# Designing a minibinder for SecB

The target is preprotein translocase subunit SecB.

Target sequence: MGNNKLESGFKITNLLLVESHFSRINNVQFGEDAKNDVEINTEVSVNGSSIIVAEEVILVQKYHEVEQVNIKVKMIGIFESIGESIIRDFNEFGKVNGAAIIFPFIREHITNITLKSGIGAIILPPVNFTNASK

Starting binder sequence: DEEEEYLVIAAGFYFQAYELYYDRMPEDLEEDFIYQLVILIPGITEEEAKELAKELLEAVKNGEITEEEFMEKVREAYRAKKAAQ

Here is the predicted structure of the unmutated complex.
């Protein structure tokens, strides 16, 4: 379909995986005592009419204080305005909406690599990015 | 209304992202993707957001909704919650 209507005025031009690190120990233990600790970091920059959002997720799984899985995934989303933007605070938009849009793609990647590793799928829970900015 | 503007614009980006991703997204995670958007509506409960995400996902999967129409449905949901508060 053609997309030259100018009704939205906004376009995602890129969603890029820029960093993917995965490691596990040989004897991964399963069960309720395997706990995931997740850290999410978001950086926003503006380059002309582009909002560039870098989102990094760090996951460490511990079993009885032993770090048995270590994951770091970073993706960059590029959000472009076509014409004059009604967005007034690009940093807030990126940290709230950009981060929320990128997060499911990071979730999919983490699920994919954990399945491939034979440790069972790790599926990140939903995150509310509006509270993180306040 | 600045909140409405941000949410509606976000909806446009979510629609575009879904278009890029839909054939690689497991079926049980498609609703969660839309949920990530609708949970941003101020005052919405998790139960309400899950129901709305299901409704919106069905509209998108049936191929009968444009980006503009998707954005408008999100705007309507926002206004309904705002009017109830």
């Amino acid at each position: 379909m053609g997309n030259n209507k100018l009704e939205s005025g906004f376009k995602i031009t890129n969603l890029l995986l820029v960093e993917s690190h995965f490691s596990r120990i040989n004897n991964v233990q399963f069960g309720e005592d395997a706990k995931n600790d997740v850290e999410i970091n978001t950086e926003v920059s503006v380059n002309g009419s582009s909002i560039i959002v870098a989102e990094e997720v760090i996951l460490v799984q511990k079993y009885h204080e032993v770090e048995q899985v270590n994951i770091k995934v970073k993706m960059i989303g590029i959000f472009e305005s076509i014409g004059e933007s009604i967005i007034r605070d690009f940093n807030e938009f990126g940290k709230v909406n950009g981060a929320a849009i990128i997060f499911p793609f990071i979730r999919e990647h983490i699920t994919n690599i954990t399945l491939k590793s034979g440790i069972g799928a790790i599926i990140l829970p939903p995150v509310n990015f509006t509270n993180a900015s306040k | 209304d600045e909140e409405e503007e941000y949410l509606v614009i976000a909806a446009g980006f979510y629609f575009q992202a879904y278009e890029l991703y839909y054939d690689r997204m497991p079926e049980d995670l498609e609703e969660d993707f839309i949920y990530q958007l609708v949970i941003l509506i101020p005052g919405i409960t998790e139960e309400e957001a899950k129901e709305l995400a299901k409704e919106l996902l069905e509209a998108v999967k049936n191929g009968e909704i444009t980006e503009e129409e998707f954005m408008e449905k999100v705007r309507e949901a926002y206004r309904a919650k705002k009017a109830a508060q």

All structures and binding effects described here come from computation, and none is an experimental measurement.

## The target's strand and the binder's second helix

What happens on changing the binder's glutamine 16 to arginine?

Prediction: The mutant is expected to be a much weaker binder. In the starting design, Gln16 on helix 1 hydrogen-bonds to the backbone of the target's Phe10 and Ile12 and rests against Lys11 and Ile12. Arginine yields no reliable docking, perhaps because its long, charged side chain cannot reproduce those bonds.

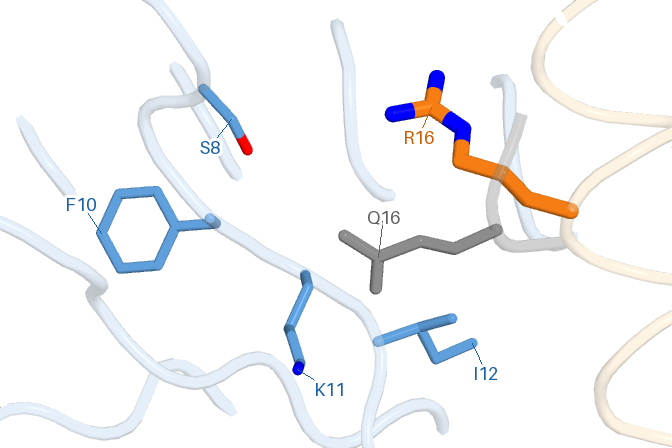
Glutamine 16 (gray) to arginine (orange), with target residues Phe10, Lys11 and Ile12 in blue. Each close-up shows one of several predicted models, with close polar atoms joined by dashes; the discussion ignores those that don't recur across predictions.

How about glutamine 36 to asparagine, on the binder's helix 2?

Prediction: This is predicted to boost binding greatly. Gln36 lies against the target's Pro126, whereas the shorter asparagine meets Ala100. Elsewhere, binder Tyr6 gains a hydrogen bond to target Asn97, and binder Tyr21 reaches target Pro104. A smaller amide may let the helices seat better. This mutant becomes the current lead.

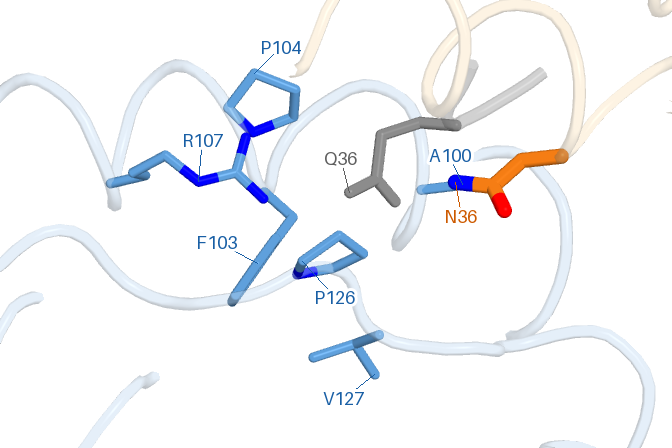
Glutamine 36 to asparagine, near target Ala100, Pro126 and Val127.

What does leucine 40 to tyrosine do, further along that helix?

Prediction: A far weaker binder is expected. Leu40 nestles against the target's Val96 and Thr130, and with tyrosine no dependable complex emerges. The larger, more polar ring probably suits this spot poorly.

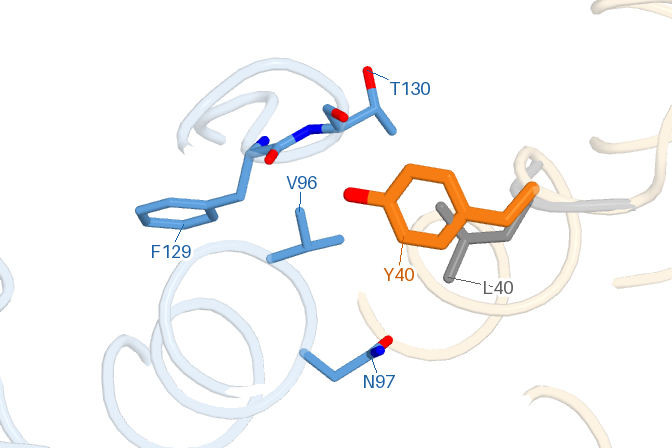
Leucine 40 to tyrosine, overlaid on the earlier design's pose, near target Val96 and Thr130.

What if the binder's glutamine 16 goes to glutamate?

Prediction: The substitution is predicted to diminish binding. Glutamate touches the target's Lys11 but loses both backbone hydrogen bonds, to Phe10 and Ile12. It has glutamine's shape without the amide's hydrogen donor, which likely explains the loss.

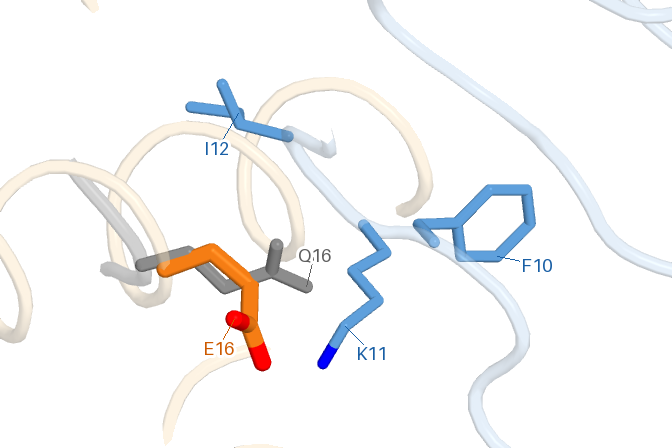
Glutamine 16 to glutamate, beside target Phe10, Lys11 and Ile12.

## Aromatic side chains facing the target's helix

What comes of changing tyrosine 21 to phenylalanine on the binder's helix 1?

Prediction: Binding is expected to stay about the same. Removing the hydroxyl costs a hydrogen bond to the backbone of target Ile101, but the ring still sits on Pro104 and Phe105. The ring seems to be the useful part. The current lead keeps tyrosine.

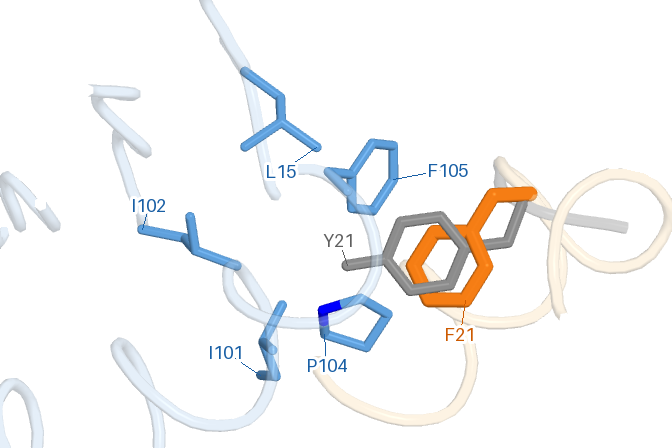
Tyrosine 21 to phenylalanine, with target Ile101, Pro104 and Phe105.

And phenylalanine 33 to glutamine, on the binder's helix 2?

Prediction: This is predicted to diminish binding sharply. Phe33 covers the target's Ile101 and Pro104, while the mutant finds no convincing placement. A flexible, polar amide is presumably a poor cover for that nonpolar patch.

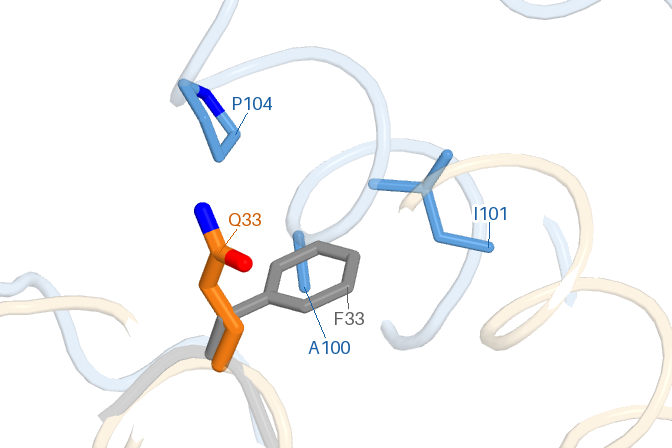
Phenylalanine 33 to glutamine, overlaid on the earlier design's pose, near target Ile101 and Pro104.

How does the binder fare with tyrosine 14 to glutamine?

Prediction: It is expected to be a much weaker binder. Tyr14 on helix 1 hydrogen-bonds to the target's Asn97 and lies across Asn97, Ala100 and Ile101. Glutamine only grazes Ile101. The binder shifts, losing the salt bridge from its Glu2 to target Arg88 and the hydrogen bond from its Tyr6 to Asn97. Tyr14 appears to anchor the whole helix.

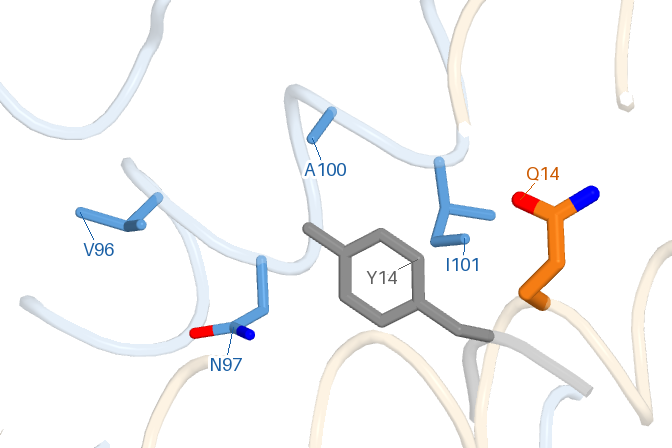
Tyrosine 14 to glutamine, facing target Asn97, Ala100 and Ile101.

## The margins and the connecting loop

What is the effect of glutamate 68 to asparagine, on the binder's helix 4?

Prediction: A weaker binder is expected. Glu68 just brushes the target's Asn3, and asparagine makes no lasting contact. So faint an interaction hardly explains the result.

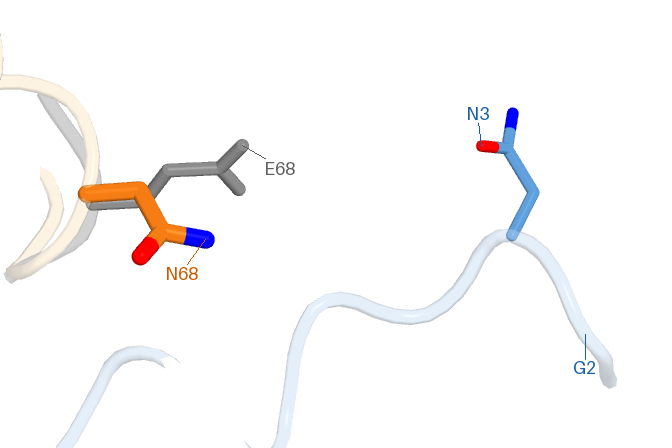
Glutamate 68 to asparagine, near target Gly2 and Asn3.

What about aspartate 32 to isoleucine, on the binder's helix 2?

Prediction: Binding is predicted to diminish greatly. Both side chains touch the target's Pro126, and binder Tyr6 loses contact with target Glu92, which leaves the size of the drop unexplained. Charge may matter: Asp32 pairs with target Arg107 in the starting design, although not in the current lead.

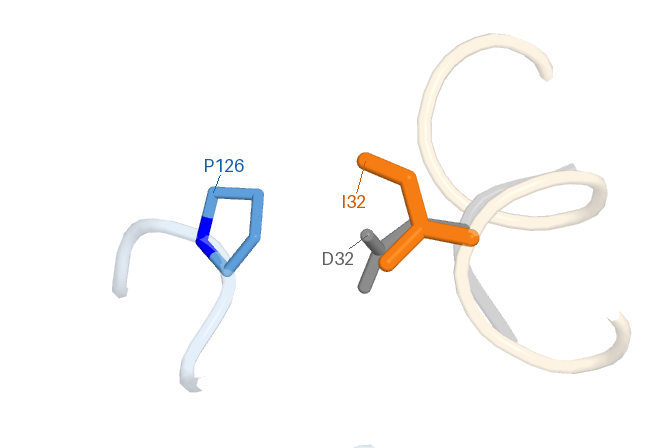
Aspartate 32 to isoleucine, beside target Pro126.

What follows from proline 26 to glycine, in the loop between the binder's first two helices?

Prediction: The mutant is expected to be a much stronger binder. Neither residue holds a steady contact with the target, but the neighbors rearrange. Binder Leu20 now touches target Leu15, binder Arg24 hydrogen-bonds to Leu15's backbone, and binder Met25 moves from target Pro104 to Glu108. Glycine's flexibility may let the end of helix 1 settle onto the target. This mutant, which retains Asn36, becomes the current lead.

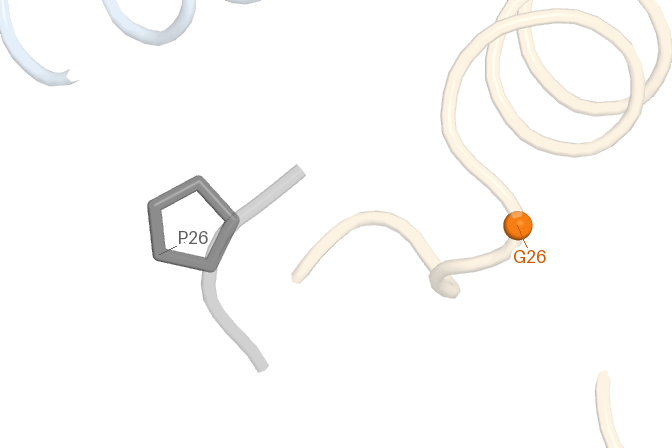
Proline 26 to glycine, with the earlier binder overlaid on the mutant's pose and no target residue close enough to draw.

## The inner faces of helices 1 and 2

What happens with the binder's asparagine 36 to histidine?

Prediction: This is predicted to diminish binding severely. In the current lead, Asn36 fits against target Ala100 and hydrogen-bonds to the backbone of Val127. Histidine loses that bond and only skims Ala100, Arg107, Pro126 and Val127. Like glutamine, it may be too large here.

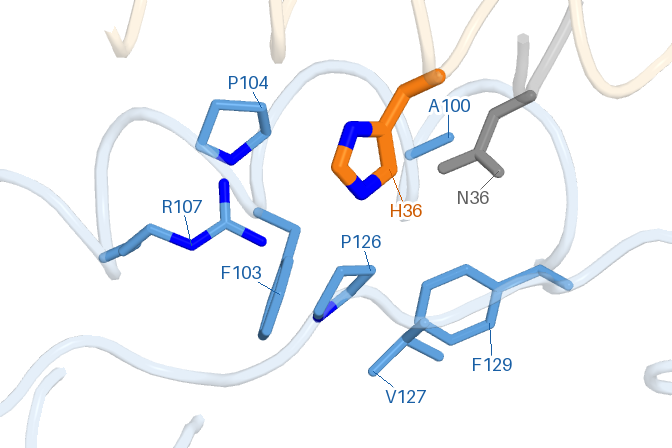
Asparagine 36 to histidine, among target Ala100, Arg107, Pro126 and Val127.

How does the binder's tyrosine 14 to isoleucine turn out?

Prediction: Expect a far weaker binder. No credible complex replaces the one in which Tyr14 engages the target's Asn97, Ala100 and Ile101. Since polar glutamine and nonpolar isoleucine both fall short, the site probably needs tyrosine's reach, with its ring, its hydroxyl or both.

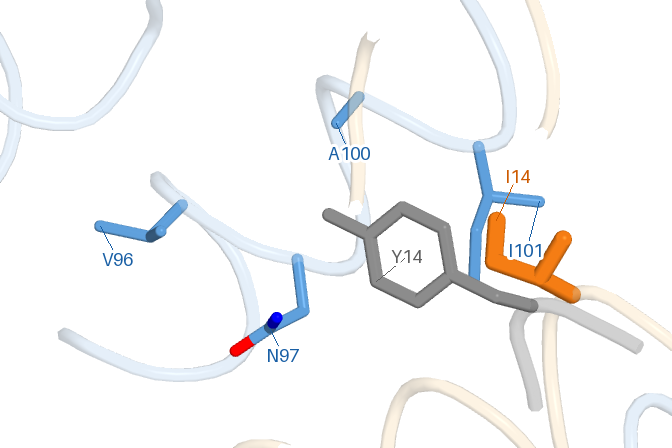
Tyrosine 14 to isoleucine, near target Asn97, Ala100 and Ile101.

What does leucine 40 to tyrosine do now that the binder carries Gly26?

Prediction: It is again predicted to diminish binding greatly. This time tyrosine docks, giving up target Val96 while touching Ala100, Asn128 and Thr130 and hydrogen-bonding to the backbone of Val127. However, binder Leu20 loses target Leu15 and Phe105. The bulky ring may win its local contacts at the expense of the wider fit.

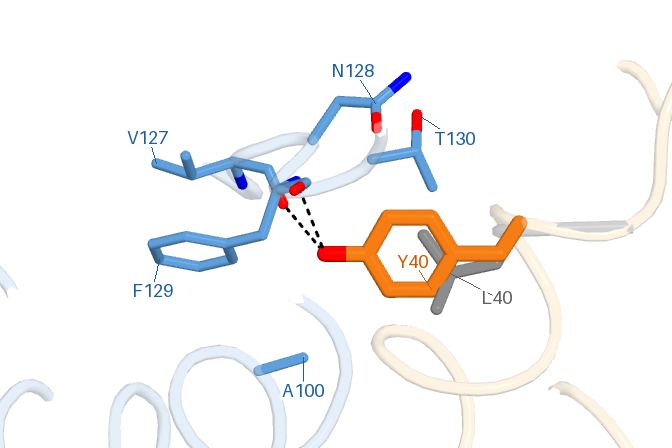
Leucine 40 to tyrosine, with the earlier binder overlaid on the mutant's pose, near target Ala100, Val127, Asn128 and Thr130.

What if the binder's glutamine 16 goes to valine?

Prediction: The result is expected to be a much weaker binder, and its placement is uncertain. Valine's short, nonpolar side chain cannot make glutamine's hydrogen bonds to the backbone of target Phe10 and Ile12, a likely cause.

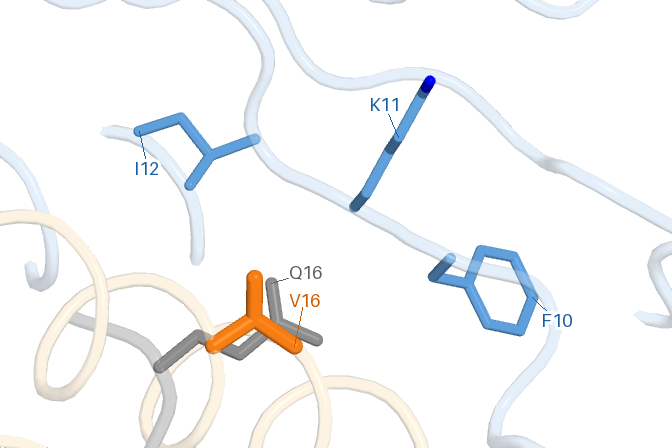
Glutamine 16 to valine, beside target Phe10, Lys11 and Ile12.

And next door on the binder, alanine 17 to methionine?

Prediction: A steep fall in binding is predicted. Ala17 tucks against the target's Ile101, and methionine gives no trustworthy docking. There is probably little room for a long side chain between the two helices.

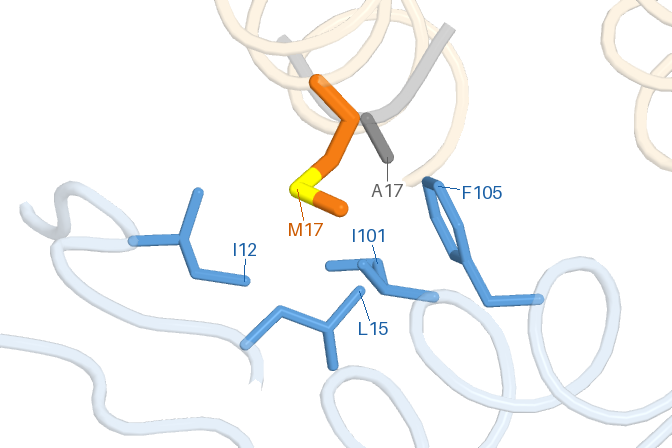
Alanine 17 to methionine, with target Ile12, Leu15, Ile101 and Phe105.

What comes of the binder's glutamine 16 to lysine?

Prediction: This is predicted to diminish binding heavily. Lysine loses the backbone hydrogen bonds and makes only glancing contact with target Ser8, Phe10, Ile12 and Ile82. The binder shifts, breaking the salt bridge from its Glu2 to target Arg88. None of the replacements tried offers glutamine's pairing of a hydrogen donor with an acceptor, which may be what this strand requires.

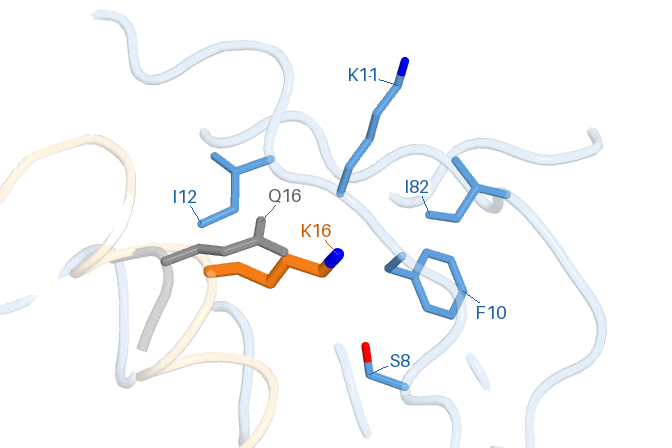
Glutamine 16 to lysine, near target Ser8, Phe10, Ile12 and Ile82.

## What SecB wants from a binder

The best design combines glutamine 36 to asparagine with proline 26 to glycine. It is expected to be a much stronger binder than the starting design, and its interface is modelled with confidence.

Final sequence: DEEEEYLVIAAGFYFQAYELYYDRMGEDLEEDFIYNLVILIPGITEEEAKELAKELLEAVKNGEITEEEFMEKVREAYRAKKAAQ

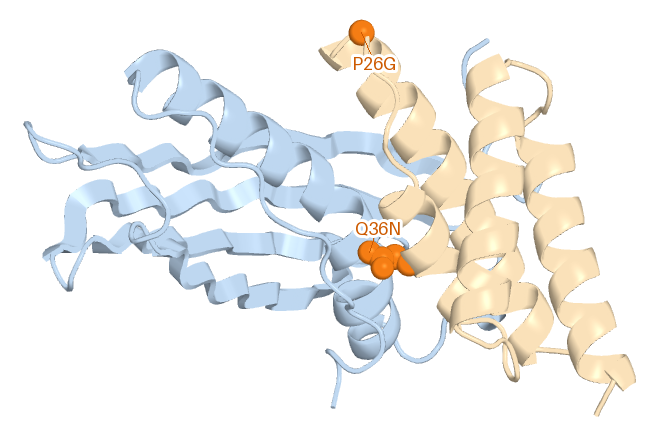
The final complex, with the target in pale blue, the binder in pale orange and the substituted side chains as orange spheres.

On the binder's helix 1, the predictions favor glutamine at 16 to bond with the target's strand backbone, tyrosine at 14 against target Asn97, Ala100 and Ile101, and a small residue at 17. Tyrosine and phenylalanine serve equally at 21. Binder Tyr6, Ile9 and Phe13 also cover nonpolar target surface around Phe10, Ile86 and Phe93, though they go untested.

On helix 2, the predictions favor phenylalanine at 33 over target Ile101 and Pro104, a compact asparagine at 36, leucine at 40, and aspartate at 32, which pairs with target Arg107 in the final complex. Away from the core, they prefer glycine at binder position 26 and glutamate at 68.

The changes predicted to hurt, and so worth avoiding, are added bulk at binder positions 17, 36 and 40, loss of the rings at 14 and 33, isoleucine at 32, and a charged or nonpolar replacement for Gln16.